Biochemist: The starting design is a 65-residue minibinder against a family 4 glycosyltransferase from Paenibacillus.

Target: MGTDVSRPPDKKVIICPARLSFVKGIDVLISALGILKSMRQQDWVCWIVGDGDKREELWNQTQALALQNDVVFFGERHDIPALLLQSDIFVHSCIQDNQPFSVMEAQFAGLPACVSNAGGLPEMVEHGVTGLVSPVKDPLTLAQHLNTLLGNDEYRRMLGQNAARWGQQHWSLDQMISRLLNEYARVASGT

Starting binder: PPLPLTEKEAIALSKKVARLMKKMMKKGSSEEEIIEAVRKILKKRFGDDEENYFIFLFLYVRYLL

Modelled complex:
């Protein structure tokens, strides 16, 4: 699997693949990254992968927090699995979600997930075992979780390995194919 | 880590699976029928190693749907 994106040397990658809509809470992530920047040296970069009606607002927030060199807005990409495999930490800071396909992809890629406690996310991510779970709209706790994973390579890798095992134990082949079919049906119906 | 396939082989197999899924959906096949057809292709290529099924579907087929 190839991609035209290269990870920066000597930096860890935090990845957030999501539509840039209100419910995905990317503003909470950007606020958390602002806090994180004050907590540690700049040994990380954040890849925001997606597009949506909040893109301009989120970019303005990024600039207001002086994060324009720390956060990359990729726009819509079709090579998400390849980007995940180059990443170190997955983030899903949504306000509302069920069981998002992106968290499943992160588990299969072996990434520890920093997620909110919205909806079905606590059913997919066990705090301290397969990832870290923060309250909805809590950028301070999210920043603390990111700082913890950035500062402890062994712990970060352990959570990622646990996440991969959890995903392999909890997702069936039938469920994965079914979700792919539903995604195709949605795209093929248009609009 | 990648599957026991070259990249060219993985792309070719991905196109085959994606085309089958699209064709069966257009014909009105049930979800169960489509899942079984995909499973047969994956079993023929990877045997009973279902981890390779997940890796293949995750890394390759999604791009083509």
């Amino acid at each position: 699997m190839g991609t035209d994106v290269s990870r920066p040397p000597d930096k860890k990658v935090i990845i957030c693949p999501a539509r840039l809509s209100f419910v995905k809470g990317i503003d909470v992530l950007i606020s958390a990254l602002g806090i994180l920047k004050s907590m540690r040296q700049q040994d990380w970069v954040c890849w925001i992968v997606g597009d949506g009606d909040k893109r301009e607002e989120l970019w303005n927030q990024t600039q207001a927090l002086a994060l324009q060199n720390d956060v990359v807005f990729f726009g819509e990409r079709h090579d998400i699995p390849a980007l995940l495999l180059q990443s170190d930490i997955f983030v899903h800071s949504c306000i509302q979600d069920n069981q998002p396909f992106s968290v499943m992809e992160a588990q299969f890629a072996g990434l520890p997930a920093c997620v909110s406690n919205a909806g079905g996310l606590p059913e997919m991510v066990e705090h301290g075992v397969t990832g870290l779970v923060s309250p909805v709209k809590d950028p301070l706790t999210l920043a603390q979780h990111l700082n913890t994973l950035l500062g402890n390579d062994e712990y970060r890798r352990m959570l990622g390995q646990n996440a991969a095992r959890w995903g392999q134990q909890h997702w069936s082949l039938d469920q994965m194919i079914s979700r792919l079919l539903n995604e195709y049906a949605r795209v093929a119906s248009g609009t | 880590p990648p599957l026991p396939l070259t990249e060219k082989e993985a792309i070719a197999l991905s196109k085959k699976v994606a085309r089958l899924m699209k064709k069966m959906m257009k014909k009105g096949s049930s979800e169960e029928e489509i899942i079984e057809a995909v499973r047969k292709i994956l079993k023929k290529r990877f045997g009973d190693d279902e981890e390779n099924y997940f890796i293949f579907l995750f890394l390759y087929v999604r791009y083509l749907l």

How does it sit?

Structural biologist: Each structure and each verdict on binding here is computed, not measured. All three binder helices touch the target. From the first two, Met21, Met25, Ile34, Ile35 and Val38 lie along a target helix bearing Ile177, Leu181 and Tyr184, and binder Arg39 pairs with target Asp174. On the third, Phe54 and Phe58 meet a hydrophobic patch around target Phe108, while Arg62 forms salt bridges to target Glu105 and Glu183.

Biochemist: What happens when the binder gets p.Glu7Val and p.Asn52Thr?

Structural biologist: Predicted binding is improved, so this mutant becomes the parent for further substitutions. Glu7 only grazes target Gly2, and Val7 has no stable partner. Thr52 meets target Gln168, whereas Asn52 makes no lasting contact. The binder also shifts, and neither substitution can be credited alone.

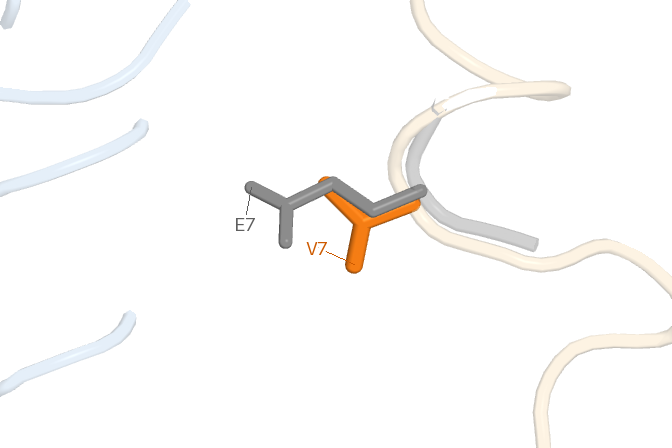
Binder p.Glu7Val, with the old binder overlaid on the new pose, the old side chain gray and the new orange; target residues, blue in other close-ups, are too distant to draw. The close-ups each come from a single predicted structure, whose polar contacts are dashed; the discussion ignores those that don't recur across predictions.

Biochemist: And p.Met21Ser with p.Leu59Met?

Structural biologist: The pair is disfavored by the calculation, and the parent stays. In the parent, Met21 rests on target Leu180, and Leu59 on target Pro81 and Glu105. The mutant cannot be placed reliably, so lost hydrophobic packing at the small, polar serine is only a guess.

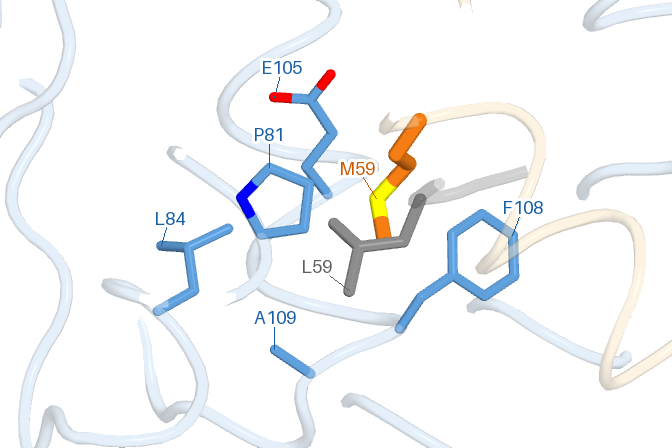
Binder p.Leu59Met beside target Pro81, Glu105 and Phe108.

Biochemist: What about p.Arg39Lys, p.Leu59Phe and p.Leu64Glu?

Structural biologist: They are predicted to boost binding greatly, and all carry forward. Lys39 preserves the salt bridge to target Asp174. In a shifted pose, Phe59 gives up target Pro81, keeps Glu105 and reaches Met104, Phe108 and Met176. Where Leu64 merely brushes target Met1, Glu64 hydrogen-bonds to target His78. Both the broader packing and the polar bond may contribute.

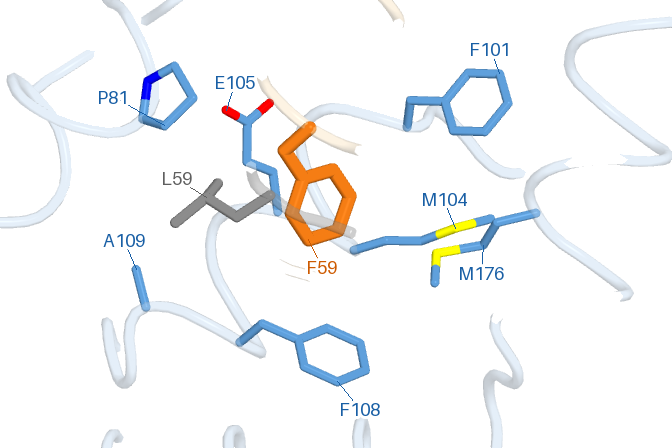
Binder p.Leu59Phe among target Met104, Glu105, Phe108 and Met176.

Biochemist: How does p.Phe58Met fare alone?

Structural biologist: It is predicted to be beneficial and joins the parent. Phe58 by now lies against target Leu173, Met176, Ile177 and Leu180; Met58 retains Ile177 and Leu180, and binder Glu51 gains contact with target Leu173. A flexible hydrophobic chain may fit this helix face better than a rigid ring, despite touching less of it.

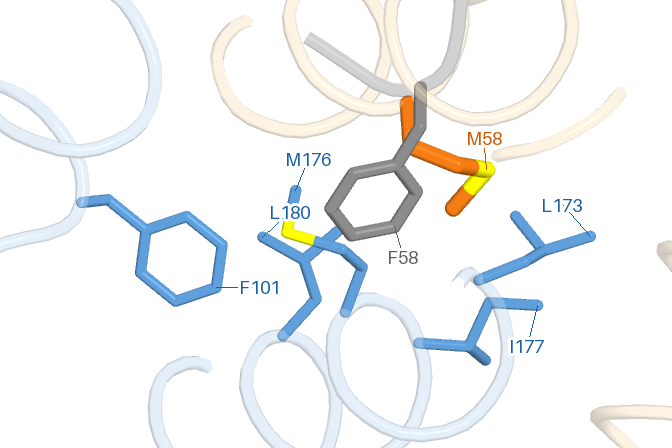
Binder p.Phe58Met against target Leu173, Met176, Ile177 and Leu180.

Biochemist: What do p.Lys39Asn and p.Phe54Met do?

Structural biologist: Predicted binding is sharply reduced, and neither is kept. Asn39 still touches target Leu173 but, being neutral, loses the salt bridge to Asp174. Binder residue 54 leaves target Leu173 for Phe108, Trp171, Ser172 and Met176 as the pose changes. The missing charge, the displacement or both could be responsible.

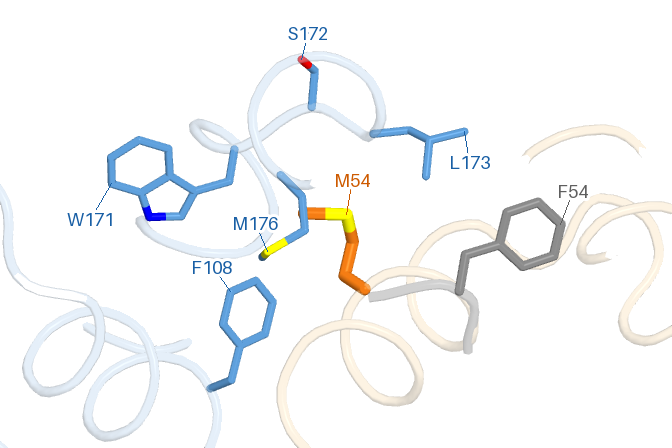
Binder p.Phe54Met near target Phe108, Trp171 and Leu173, with the old binder overlaid on the new pose.

Biochemist: And p.Leu5Met together with p.Phe59Met?

Structural biologist: This mutant is favored by the calculation and becomes the parent. Binder residue 5 has no persistent target contact in either form. Met59 trades target Met104 and Phe108 for Pro81, keeping Glu105 and Met176, and binder Met58 now reaches target Met176 too. That suggests a better fit at 59, though the substitution is not isolated.

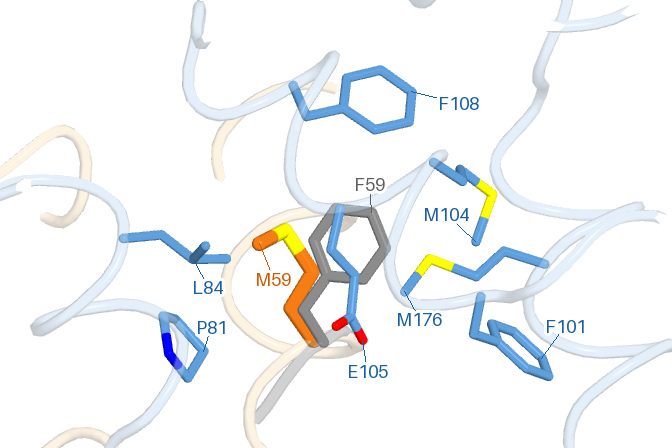
Binder p.Phe59Met with target Pro81, Glu105, Phe108 and Met176.

Biochemist: What comes of p.Pro1Ser, p.Phe54Gln and p.Met59Phe?

Structural biologist: Predicted binding is essentially unchanged, so the parent stands. Binder residue 1 only skims the target either way. Gln54 leaves target Leu173 and hydrogen-bonds to the backbone of Gln168 and Trp171, while Phe59 loses target Met176 and adds Met1, Phe108 and Ala109. The shifted pose also puts binder Glu36 near the like-charged target Asp174. Gains and losses may cancel.

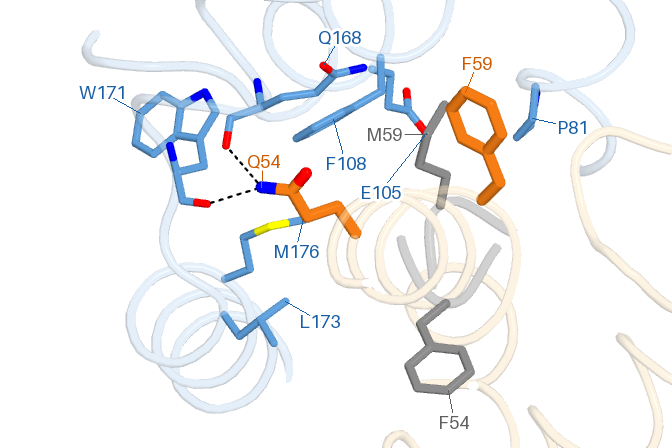
Binder p.Phe54Gln and p.Met59Phe with target Phe108, Gln168, Trp171 and Leu173.

Biochemist: How about p.Ile11Thr and p.Arg62Tyr?

Structural biologist: They are predicted to diminish binding and are dropped. Thr11 loses the isoleucine's contact with target His78. Tyr62 still lies against target Phe101 and Leu180, but cannot replace arginine's salt bridge to Glu105. Packing alone probably falls short there, although the loss at binder position 11 may also count.

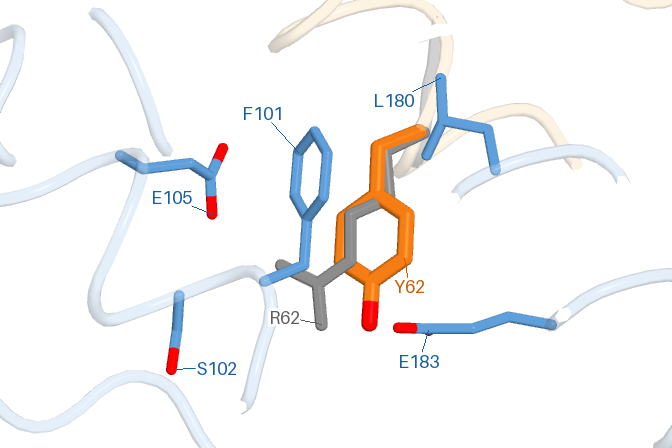
Binder p.Arg62Tyr beside target Phe101, Glu105 and Leu180.

Biochemist: What if p.Phe54Gln and p.Met59Phe come with binder Pro1 left in place?

Structural biologist: That is predicted to be deleterious, and the parent is retained. Again the binder shifts, Gln54 exchanges target Leu173 for backbone hydrogen bonds, and Phe59 leaves target Met176 for Phe108 and Ala109. The faint contacts of binder residue 1 do not explain why the version with serine fares better.

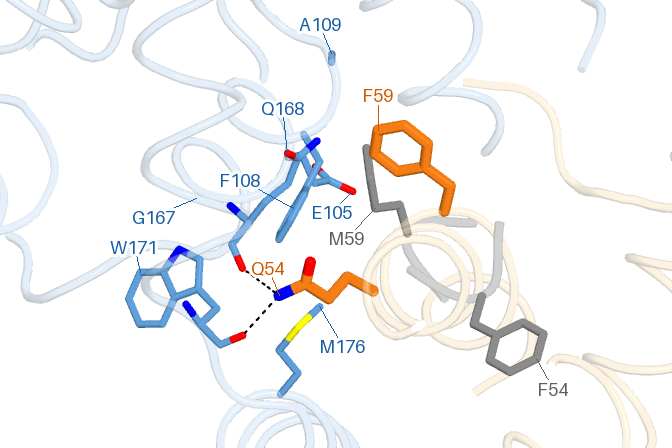
Binder p.Phe54Gln and p.Met59Phe near target Phe108, Ala109, Gln168 and Trp171.

Biochemist: And p.Glu31Gln with p.Ile55Val?

Structural biologist: The pair is predicted to be neutral and is not adopted. Gln31 keeps the hydrogen bond to target Ser178 and adds one to Asn182, so a negative charge seems dispensable here. The shorter Val55 holds on to target Phe108 but no longer reaches Leu173.

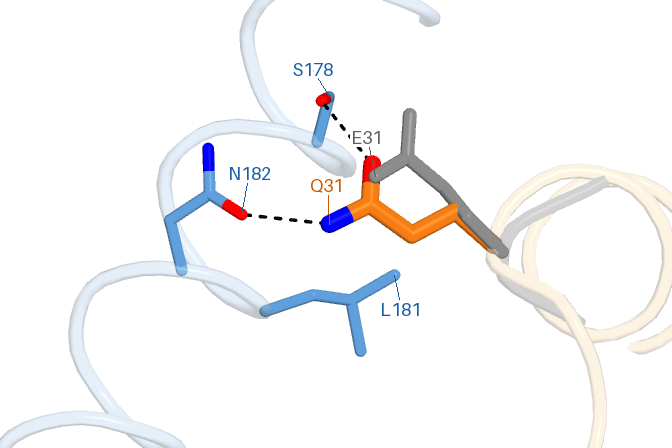
Binder p.Glu31Gln with target Ser178, Leu181 and Asn182.

Biochemist: What does p.Ile41Val do?

Structural biologist: It leaves predicted binding about the same, and the parent keeps Ile41. Neither side chain engages the target steadily, which fits the lack of effect.

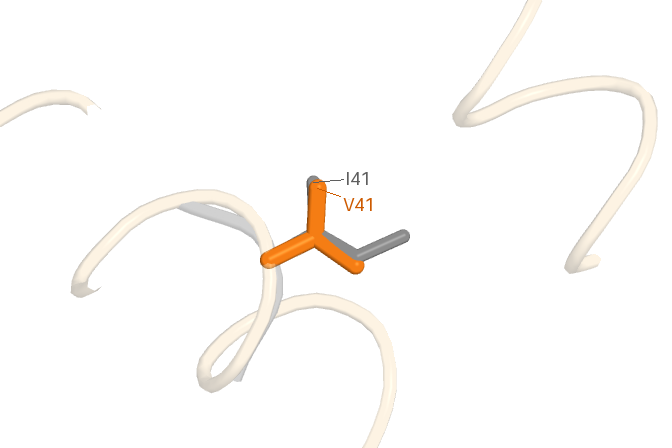
Binder p.Ile41Val, with no target residue near enough to draw.

Biochemist: How do p.Glu31Lys, p.Arg62Ile and p.Glu64His fare?

Structural biologist: They are strongly disfavored by the calculation and discarded. Lys31 still hydrogen-bonds to target Ser178, adding Asn182. Ile62, however, keeps the hydrophobic contacts without the salt bridge to target Glu105, and His64 loses hold of target His78. Those missing polar links on the binder's third helix are the likeliest cause.

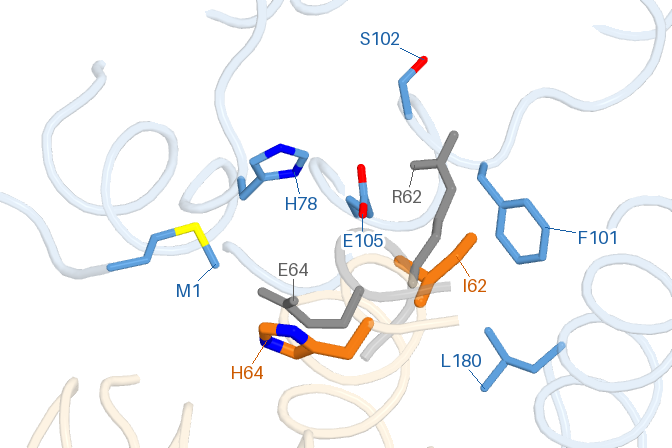
Binder p.Arg62Ile and p.Glu64His with target His78, Phe101, Glu105 and Leu180.

Biochemist: What about p.Ser14Ala and p.Met59Phe?

Structural biologist: Predicted binding is greatly reduced, so the parent stays. Binder residue 14 has no regular target partner before or after. Phe59 touches target Pro81 and Phe108 but loses methionine's contacts with Glu105 and Met176, and the binder moves. Since Phe59 is also part of an earlier favored mutant, room for its ring may depend on neighbors such as binder residue 58.

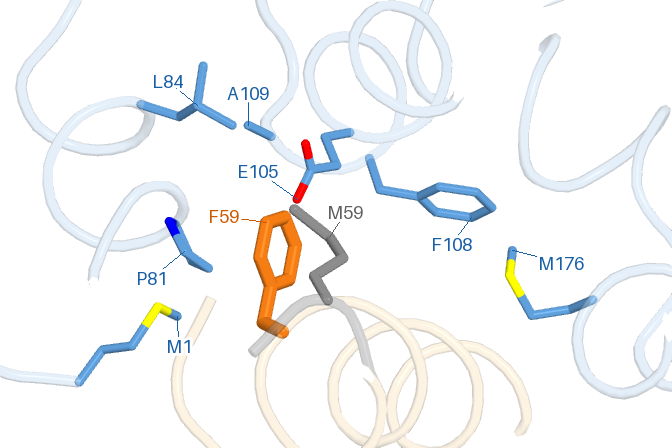
Binder p.Met59Phe among target Pro81, Glu105, Phe108 and Met176.

Biochemist: And p.Lys16Arg with p.Met25Ala?

Structural biologist: Together they are predicted to be neutral, and neither carries forward. Binder residue 16 stays out of the interface. Met25 covers target Leu181, Tyr184 and Ala185, while alanine reaches only Tyr184, suggesting that this extra packing contributes little.

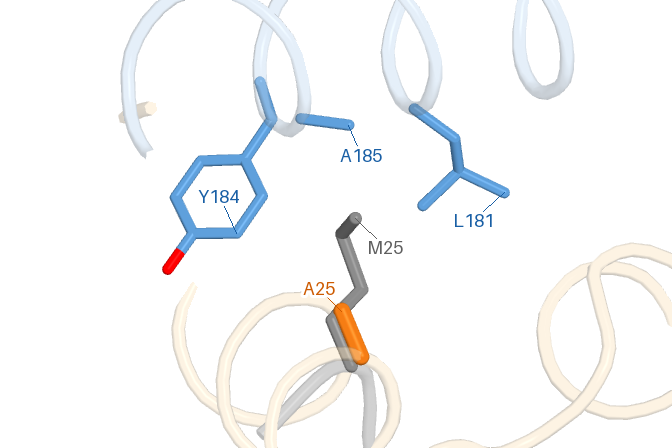
Binder p.Met25Ala beside target Leu181, Tyr184 and Ala185.

Biochemist: What is the result of p.Val7Met and p.Tyr63Glu?

Structural biologist: They are predicted to diminish binding severely and are set aside. Val7, which in this parent touches target Gly2 and Thr3, gives way to a methionine with no stable contact. Tyr63 rests on target Ile80 and Pro81 and hydrogen-bonds to Glu105, with a backbone hydrogen bond to His78. Glu63 only grazes target His78 and Asp79 in an altered pose. Replacing the ring with a negative charge near acidic residues plausibly accounts for much of the loss.

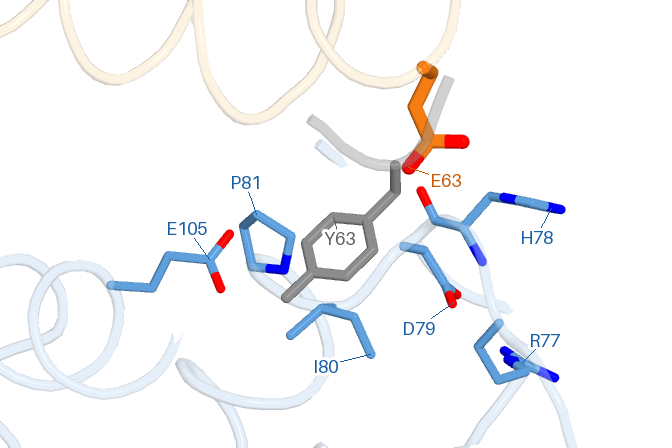
Binder p.Tyr63Glu with target His78, Asp79, Ile80, Pro81 and Glu105.

Biochemist: How does p.Phe54Gln do by itself?

Structural biologist: It is predicted to be highly deleterious, and Phe54 stays. Glutamine again bonds to the backbone of target Gln168 and Trp171, but the binder shifts: its residues 54 and 39 both lose packing against target Leu173, and its Ile11 leaves target His78. The new hydrogen bonds apparently do not repay those losses. The milder outcomes alongside Phe59 suggest that these effects do not simply add.

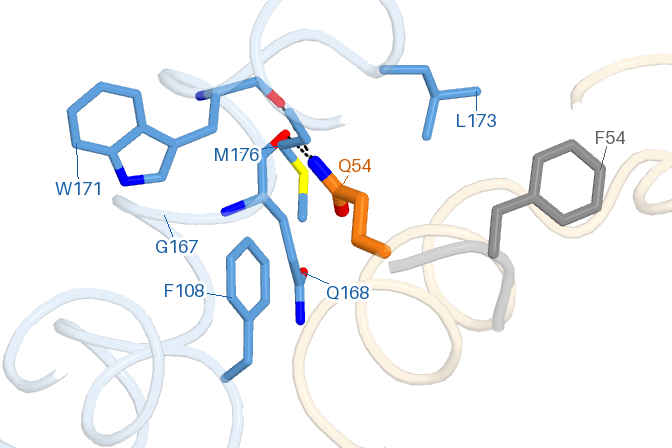
Binder p.Phe54Gln near target Gln168, Trp171 and Leu173, with the old binder overlaid on the new pose.

Biochemist: And p.Glu31Asp with p.Phe54Tyr?

Structural biologist: Predicted binding is roughly unchanged, leaving the parent in place. The shorter Asp31 loses the hydrogen bond to target Ser178 but still touches Leu181. Tyr54 sits on target Leu173 just as phenylalanine does, consistent with a preference for an aromatic ring.

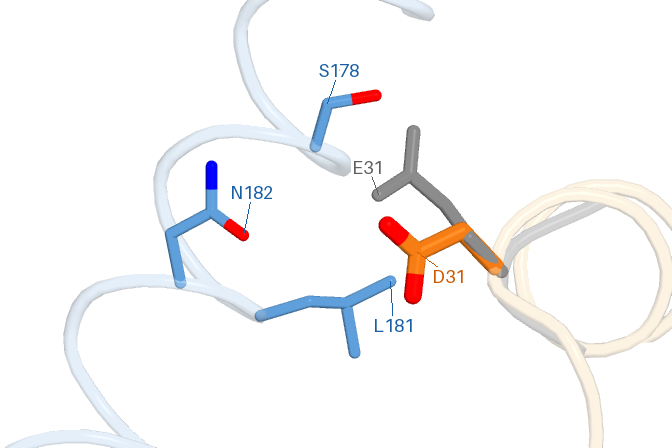
Binder p.Glu31Asp beside target Ser178, Leu181 and Asn182.

Biochemist: What about p.Ile35Tyr and p.Tyr60Val?

Structural biologist: The calculation strongly disfavors this mutant, and it is not kept. In the parent, Ile35 meets target Ile177, and Tyr60 lies over target Asp79 and Pro81. No dependable placement emerges for the mutant, so crowding by Tyr35 and lost coverage by Val60 remain conjectures.

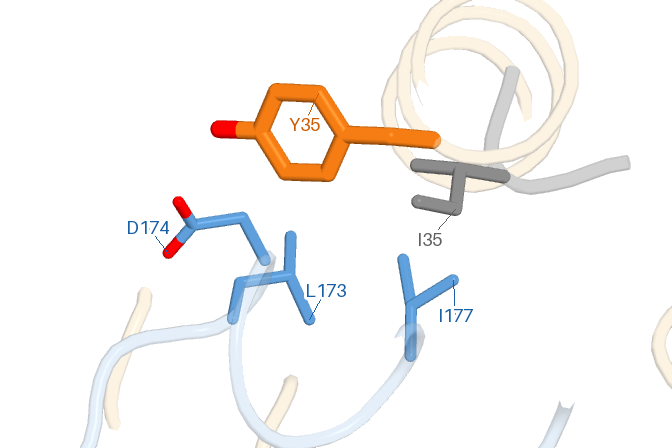
Binder p.Ile35Tyr with target Leu173, Asp174 and Ile177.

Biochemist: Which design comes out best overall?

Structural biologist: The parent carrying p.Leu5Met, p.Glu7Val, p.Arg39Lys, p.Asn52Thr, p.Phe58Met, p.Leu59Met and p.Leu64Glu. Its predicted binding is greatly improved over the start, and its interface is modelled with confidence.

Final binder: PPLPMTVKEAIALSKKVARLMKKMMKKGSSEEEIIEAVKKILKKRFGDDEETYFIFLMMYVRYEL

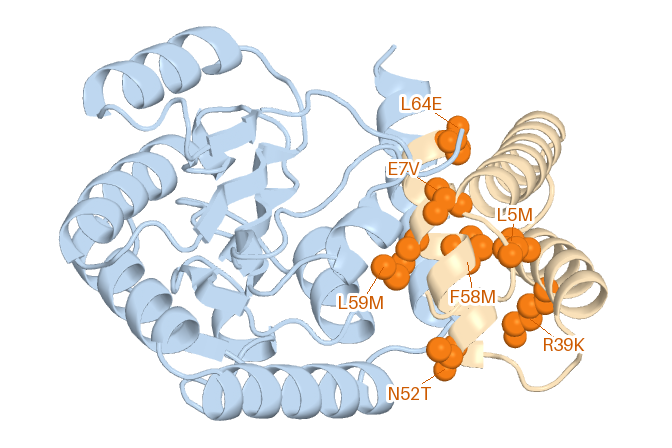
The whole final complex, with the target pale blue, the binder pale orange and side chains that differ from the start as orange spheres.

Biochemist: So what does this target want from a binder?

Structural biologist: The predictions favor a hydrophobic third helix flanked by polar anchors. On the binder, that means an aromatic ring at 54 against target Leu173, methionine at 58 along target Met176, Ile177 and Leu180, and, beside it, methionine at 59 spanning target Pro81, Glu105 and Met176. The favored anchors are a positive charge at 39 for target Asp174, Arg62 and Tyr63 for target Glu105, and Glu64 for target His78. Binder Ile35 and Tyr60 seem worth keeping too. Among these positions, only 54 and 58 are isolated by single substitutions; the rest are inferred from combinations.

Binder positions 16, 25, 31, 41 and 55 appear more forgiving. The predictions argue against stripping the charge from 39 or 62, putting an acid at 63, removing the ring at 54, or restoring phenylalanine at 59 next to Met58. They also suggest that a new hydrogen bond can be a poor trade if it comes with a shift that breaks packing elsewhere.